# Mutations in a nanobody modelled against a glyoxalase-like domain

The target was a glyoxalase-like domain-containing protein from Haloactinopolyspora alba.

Target sequence: MTVMPPVVEIAMACADAPSLAAFWTQALGYVDHSPTQGPGRGFAWLMDPNGVGPHLALIEVPEPKTAKNRMHLDLNVAGDGSPDEQWQRIRDEVDRLSAFGASVLAEFDHDHVTMADPEGNEFDVC

Starting nanobody, numbered sequentially like the target: QVQLQESGGGLVQAGGSLRLSCAASGSKEKLRAMGWYRQAPGKQREFVAISYLGMISYAGSVKGRFTISRDNAKNTVYLQMNSLEPEDTAVYYCNVFTLNDQYWGQGTQVTVSA

Co-folded model of the target and the binder:
């Protein structure tokens, strides 16, 4: 018998759901489908408009992040082409995400860049 | 589709308590997030509280006074509202999520008199 893979959702605990939702909608190209958009909301629900990728739920919790995350997202943006073309797409994406509030943690020439979101959650652009 | 039945609203004096209920029926899917929102006259609808897979979050203005809970066997979410203030006066809405969709209740009026 073949076991069918379950549908996956991702939940990320956070300190400021409105802020993190604003970033991750831009990073993922997702739509913010949250019930409300106002200040002080403690929850966000982000959806792939194409219905392919997993939903991202952001929920505010009192516990702060105190260490490196042991799970992170890898954003695959390099596409096809030569190594230089791939690296240029990675760098362009890093610049775009930095403008939305991410910061660079480490660069690995022609391979990937590790970044932090506005709350310090690590992710790769690759 | 999912149908939401809200109850428990009404008129109460400042300092009083109310308990709101929202029962969801007709769902073929597991209900994931269940939460409460409110809209005061002249204001945008705002977040009050949510329960999502054991994680709970409250708006700052209600923390310590309001408690969300749920009975998953009955697909029902509750909002216990204590120490009510006139600023809590609003229509309170239940919102629930299935995997891909969300649903709103019709709202229940809460009025807190001085």
């Amino acid at each position: 018998m073949t076991v069918m893979p379950p549908v996956v959702e991702i939940a990320m605990a956070c300190a400021d759901a409105p802020s993190l939702a604003a970033f991750w909608t831009q990073a993922l190209g997702y739509v913010d489908h949250s019930p409300t958009q106002g200040p002080g909301r403690g929850f966000a629900w982000l959806m792939d408009p194409n219905g392919v990728g997993p939903h991202l739920a952001l929920i505010e919790v009192p516990e702060p992040k105190t260490a490196k995350n042991r799970m992170h997202l890898d954003l695959n943006v390099a596409g096809d082409g030569s190594p230089d073309e791939q690296w240029q797409r990675i760098r362009d994406e890093v610049d775009r995400l930095s403008a939305f509030g991410a910061s660079v943690l480490a660069e690995f020439d022609h391979d990937h860049v590790t970044m932090a979101d506005p709350e310090g959650n690590e992710f790769d652009v690759c | 589709q999912v149908q939401l039945q809200e109850s428990g609203g009404g008129l109460v004096q400042a300092g009083g308590s109310l308990r709101l209920s929202c029962a969801a029926s007709g769902s073929k899917e597991k209900l994931r997030a269940m939460g409460w929102y409110r809209q005061a006259p002249g204001k945008q609808r705002e977040f009050v509280a949510i329960s999502y897979l054991g994680m709970i979050s409250y708006a700052g203005s209600v923390k310590g006074r309001f408690t969300i809970s749920r009975d998953n066997a009955k697909n029902t979410v509750y909002l216990q509202m204590n120490s009510l203030e006139p600023e809590d006066t609003a229509v309170y809405y239940c919102n629930v999520f299935t995997l891909n969709d969300q649903y709103w209740g019709q709202g229940t009026q809460v009025t807190v008199s001085a």

All structures and mutational effects were predicted by computation, and none was measured experimentally.

## Arg32→Lys

Arg32→Lys, in CDR1, was predicted to be neutral, and the starting design was kept. Lysine preserved the salt bridge to the target's Glu9 and also lay against that residue, while the binder's Tyr52 lost its hydrogen bond to it. Either positive side chain apparently suited the acidic partner.

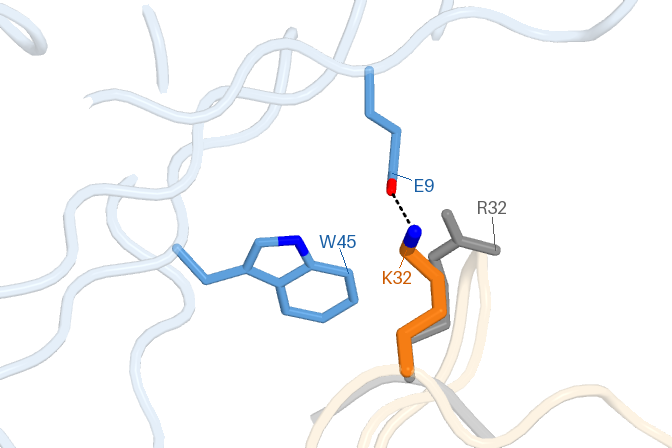
Arg32→Lys beside target Glu9 and Trp45, with the old side chain in gray, the new one in orange and target residues in blue. Each close-up shows one of several predicted models, with close polar atoms joined by dashes; the description keeps to bonds found in a majority of the models.

## Arg32→Asn/Asn100→Val

Arg32→Asn/Asn100→Val ranked about level with the starting design and was not adopted. The shorter, uncharged Asn32 gave up the salt bridge to target Glu9. In CDR3, Val100 could not reproduce the hydrogen bond to target His55 and only grazed Trp45. That both losses were tolerated suggested that neither interaction was essential.

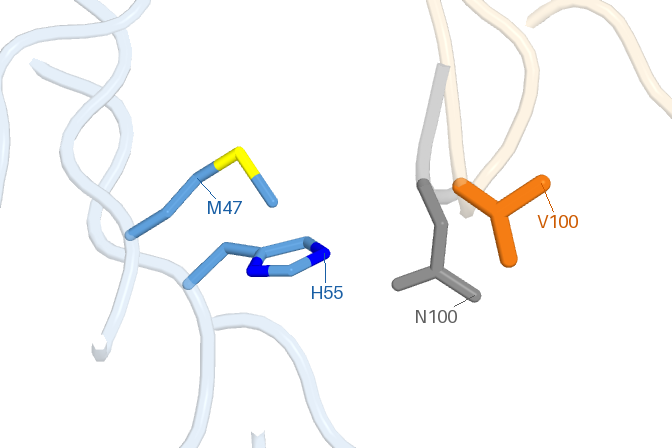
Asn100→Val with target Met47 and His55.

## Ser57→Ala

The CDR2 mutation Ser57→Ala was also predicted to be neutral and was not retained. Alanine rested against target Gly42 as serine had, and the binder's Gln102 gained contact with target Pro35. In this background, a small side chain without a hydroxyl seemed sufficient.

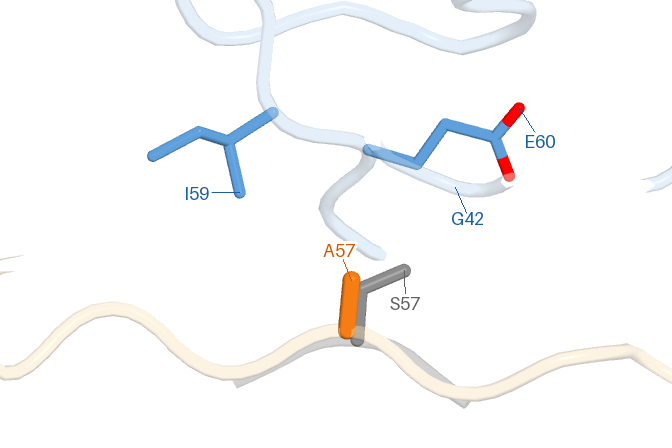
Ser57→Ala with target Gly42, Ile59 and Glu60.

## Asn100→Ile/Gln102→Asn

The CDR3 mutant Asn100→Ile/Gln102→Asn was predicted to bind worse than the starting design. Ile100 lost the hydrogen bond to target His55 and merely brushed Trp45 and Met47. Asn102, a methylene shorter than glutamine, no longer bonded to the backbone of target His33. Since the His55 bond had been expendable earlier, shortening residue 102 may have mattered, but the effects were not separated.

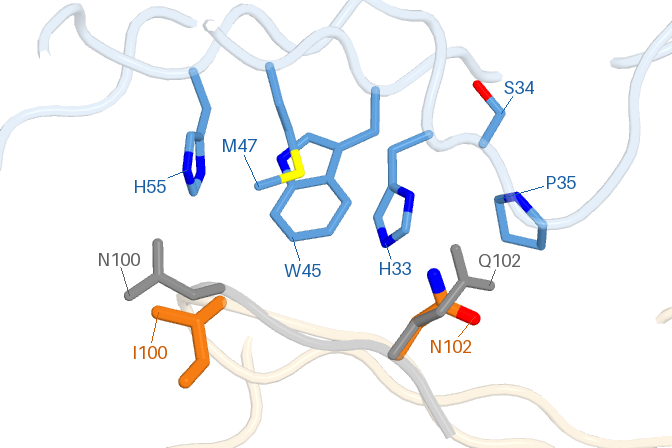
Asn100→Ile/Gln102→Asn with target His33, Ser34, Pro35, Trp45, Met47 and His55.

## Gln102→Tyr

Gln102→Tyr was predicted to be beneficial and became the best design so far. The hydrogen bond to the backbone of target His33 gave way to broader contact with His33, Ser34, Pro35 and Trp45. The binder's Tyr52 also reached target Ile59. Flat aromatic rings fit well against proline and tryptophan, and here the added contact probably outweighed the lost bond.

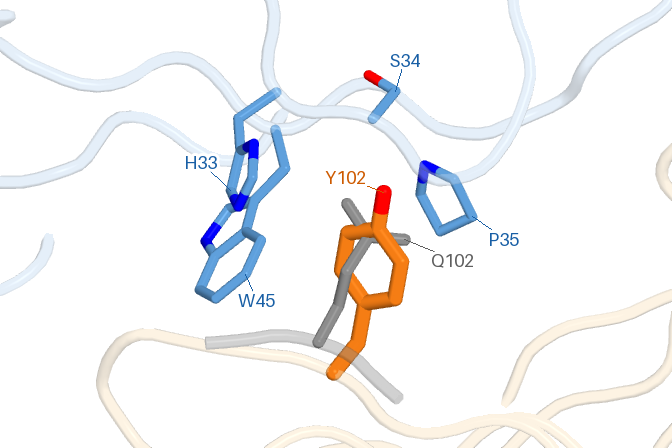
Gln102→Tyr with target His33, Ser34, Pro35 and Trp45.

## Asp101→Glu

Asp101→Glu, in CDR3, made no appreciable difference to the ranking, so aspartate stayed. Both acidic side chains made only glancing contact with target His33 and Trp45, and the extra length found no new partner.

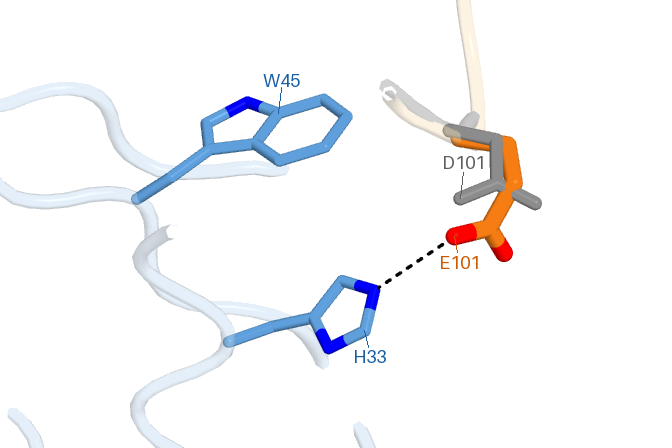
Asp101→Glu near target His33 and Trp45.

## Tyr102→Ile

Tyr102→Ile was predicted to be strongly deleterious. Isoleucine kept the contact with target Trp45 but lost those with His33, Ser34 and Pro35. Hydrophobicity alone was evidently insufficient: this short, branched side chain could neither cover the loop like tyrosine nor bond to its backbone like glutamine.

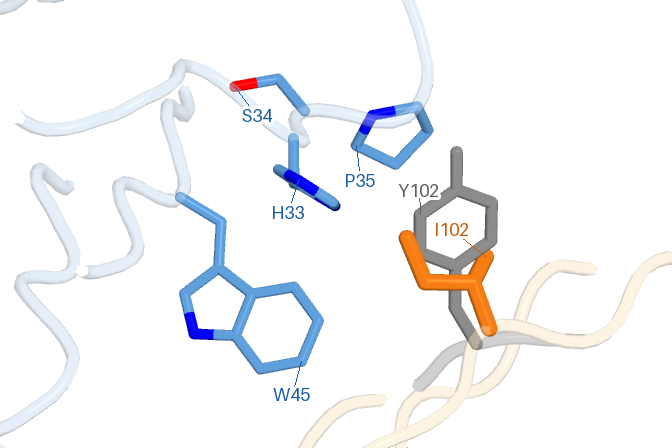
Tyr102→Ile with target His33, Ser34, Pro35 and Trp45.

## Ile56→Ser/Phe97→Ile

Ile56→Ser/Phe97→Ile ranked alongside the best design so far and did not replace it. Residue 56, in CDR2, hardly met target Glu60 in either form. In CDR3, Ile97 maintained phenylalanine's contacts with target Pro35, Phe43 and Trp45, suggesting that this hydrophobic patch did not require an aromatic partner. Elsewhere in the binder, Arg32 gained packing against target Glu9, while Tyr102 lost Ser34 and Trp45.

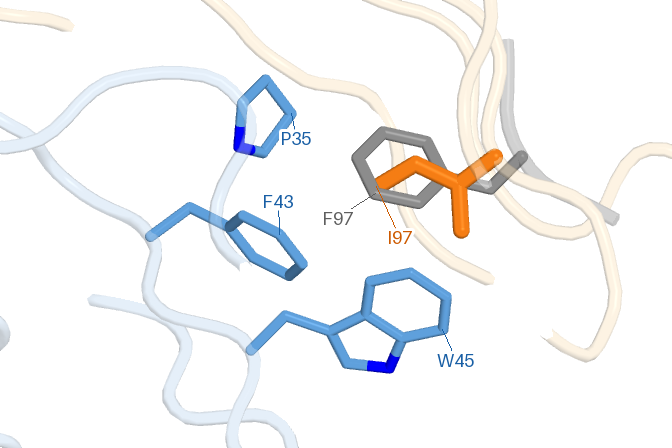
Phe97→Ile with target Pro35, Phe43 and Trp45.

## Arg32→Lys/Phe97→Met

Arg32→Lys/Phe97→Met was expected to be a stronger binder, and both mutations joined Tyr102 in the best design so far. As before, Lys32 lay against target Glu9 and kept the salt bridge, while the binder's Tyr52 lost its hydrogen bond there. Met97 retained target Phe43 and Trp45 but released Pro35.

Flexible methionine may have fitted the aromatic rings more comfortably, although the contacts did not clearly explain the gain. The lysine mutation had been neutral in the starting background, but methionine was never tested alone, so the credit belonged to the pair.

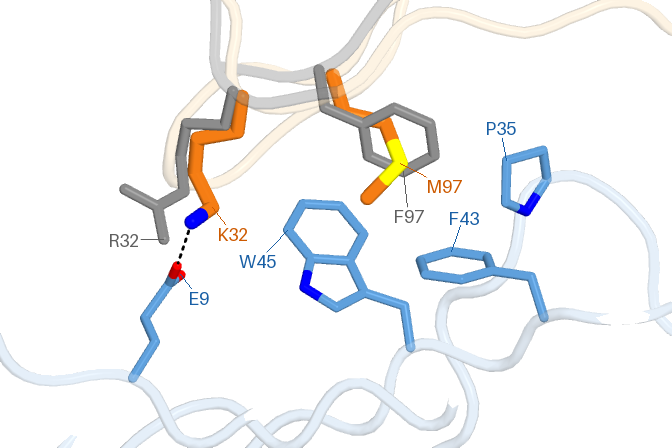
Arg32→Lys/Phe97→Met with target Glu9, Pro35, Phe43 and Trp45.

## Tyr52→Ile/Asn100→Arg

Tyr52→Ile/Asn100→Arg ranked far worse than the best design so far. In CDR2, Ile52 still met target Phe43 and Ile59 but no longer reached Ala57. Arg100 lost the hydrogen bond to target His55 and only skimmed Trp45 and Met47. The binder's Lys32 also lost its packing against target Glu9, and a new hydrogen bond from Asp101 to target His33 did not compensate. Poorer coverage of the target's strands or a bulky charge beside nonpolar residues could have been responsible.

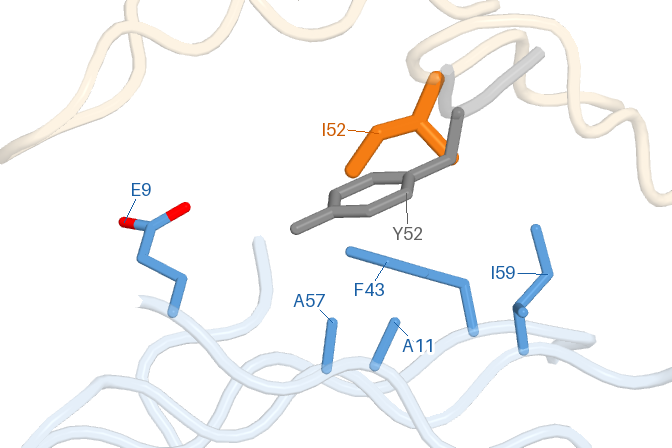
Tyr52→Ile with target Glu9, Ala11, Phe43, Ala57 and Ile59.

## Leu31→Ile

The predicted effect of Leu31→Ile was neutral, and leucine remained. Neither isomer at this CDR1 position made lasting contact with the target, so moving the branch point had little to act on.

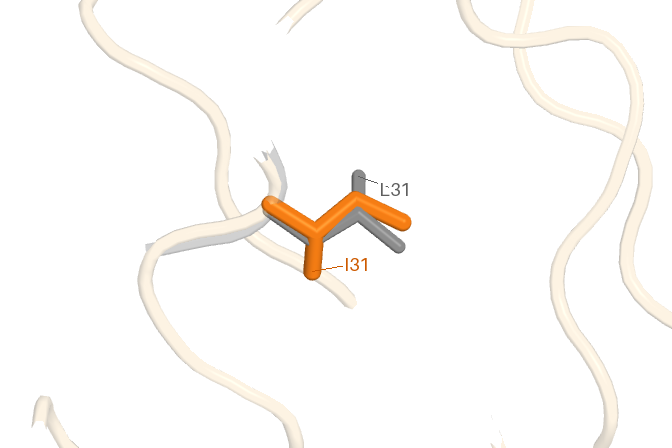
Leu31→Ile, with no target residue near enough to be drawn.

## Ile56→Arg/Ser57→Leu

Ile56→Arg/Ser57→Leu was expected to be a much weaker binder. In the best design so far, Ser57 now formed hydrogen bonds to the backbone of target Gly42 and Glu60, besides resting against Gly42. Leucine exchanged all of this for contact with Ile59. Arg56 found no stable partner, despite the nearby target Glu60. The binder's Tyr52 and Tyr102 also lost target Ala57 and Trp45, respectively. Leucine may have been too large for the site, although the arginine could have contributed.

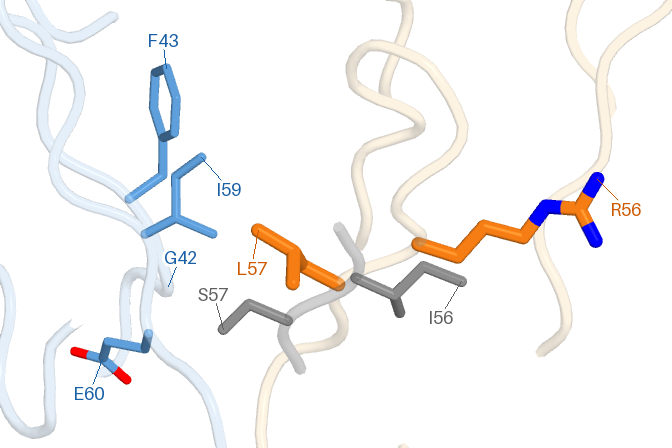
Ile56→Arg/Ser57→Leu with target Gly42, Phe43, Ile59 and Glu60.

## Ser57→His/Tyr102→Phe

Ser57→His/Tyr102→Phe was predicted to bind far worse. His57 touched target Gly42 and Glu60 and kept the hydrogen bond to the Glu60 backbone, but lost the one to Gly42. Phe102, lacking tyrosine's hydroxyl, held target His33 and Pro35 but lost Ser34 and Trp45.

Elsewhere in the binder, Met97 gained contact with target Pro35, Asp101 bonded to His33, and Lys32 lost its packing against Glu9. Crowding at 57 and reduced coverage at 102 were both plausible causes.

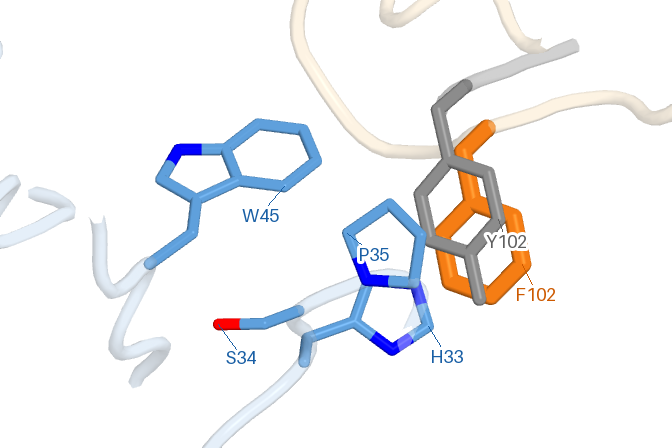
Tyr102→Phe with target His33, Ser34, Pro35 and Trp45.

## Ser57→Gly

Ser57→Gly ranked worse than the best design so far. Glycine lost the hydrogen bonds and the contact with target Gly42, leaving only marginal contact with Ile59 and Glu60. New contacts of binder Phe47 with target Phe43 and of binder Met55 with target Ala13 did not make up the difference. Given the earlier tolerance of alanine, the position seemed to need a small side chain to fill the space or restrain the backbone.

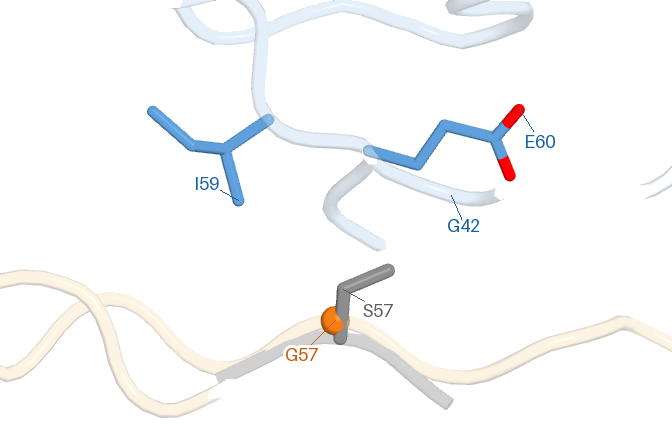
Ser57→Gly with target Gly42, Ile59 and Glu60.

## Thr98→Val/Tyr102→Gln

Thr98→Val/Tyr102→Gln was predicted to be neutral and was not carried forward. In CDR3, Val98 only grazed target Trp45, as the similarly shaped threonine had. Gln102 gave up target Ser34 and Trp45 but kept Pro35 and restored the hydrogen bond to the His33 backbone. Glutamine thus appeared to be a workable alternative in this setting. The contacts did not reveal why tyrosine's earlier advantage had disappeared.

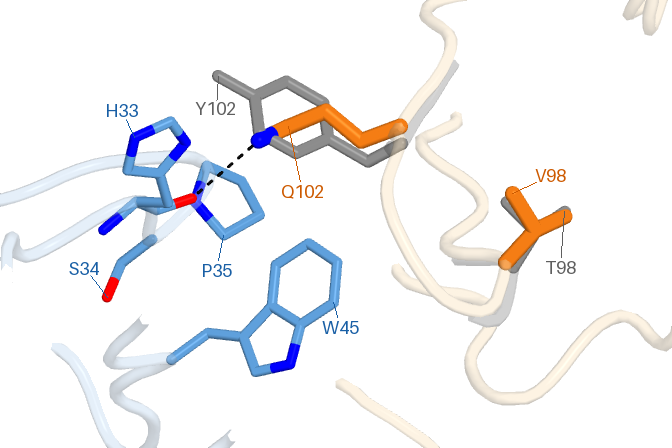
Thr98→Val/Tyr102→Gln with target His33, Ser34, Pro35 and Trp45.

## Asn95→Tyr/Leu99→Arg

The CDR3 mutant Asn95→Tyr/Leu99→Arg was predicted to be deleterious. Tyr95 met target Pro35 as asparagine had, adding bulk without a new partner. Arg99 preserved leucine's contacts with target Val7 and Glu9 and its backbone hydrogen bond to His55, and added a salt bridge to Glu9. However, the binder's Lys32 lost its packing against that glutamate. The positive side chains may have competed, or the tyrosine may have fitted poorly.

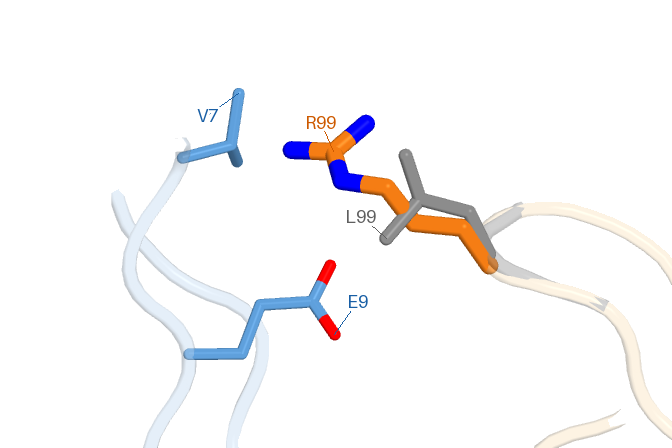
Leu99→Arg with target Val7 and Glu9.

## The final design

The best design overall carried Arg32→Lys/Phe97→Met/Gln102→Tyr. It ranked far better than the starting design, and its interface was predicted with moderate confidence.

Final sequence: QVQLQESGGGLVQAGGSLRLSCAASGSKEKLKAMGWYRQAPGKQREFVAISYLGMISYAGSVKGRFTISRDNAKNTVYLQMNSLEPEDTAVYYCNVMTLNDYYWGQGTQVTVSA

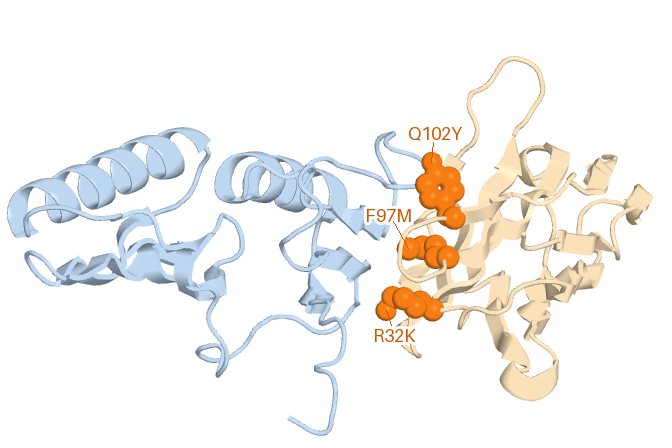
The whole final complex, with the target in pale blue, the binder in pale orange and the side chains that differ from the start as orange spheres.

## What the predictions favored

Target Phe43 and Trp45 formed a hydrophobic patch that accepted methionine, phenylalanine or isoleucine at binder position 97, with methionine in the best combination. Binder Ile50, Tyr52 and Met55 extended the coverage across target Phe43, Ala57 and Ile59. The framework's Tyr37, Arg45, Phe47 and Trp104, never varied, met the target loops around Pro35 and Gly42.

At binder position 102, the predictions favored tyrosine spanning target His33 to Pro35 and Trp45, with glutamine a possible alternative. Position 57 suited a small side chain, with serine able to bond to the target backbone and alanine tolerated in the starting design. Lysine or arginine at 32 complemented target Glu9, while Leu99 and Asn100 bonded to target His55, although the bonds from 32 and 100 appeared dispensable. The changes tried at 31 and 101 mattered little.

The clearest substitutions to avoid were isoleucine at 102 and glycine at 57. With less certainty, because they occurred in double mutants, the predictions also disfavored bulky residues at 57, loss of the ring at 52, and a second positive charge beside target Glu9.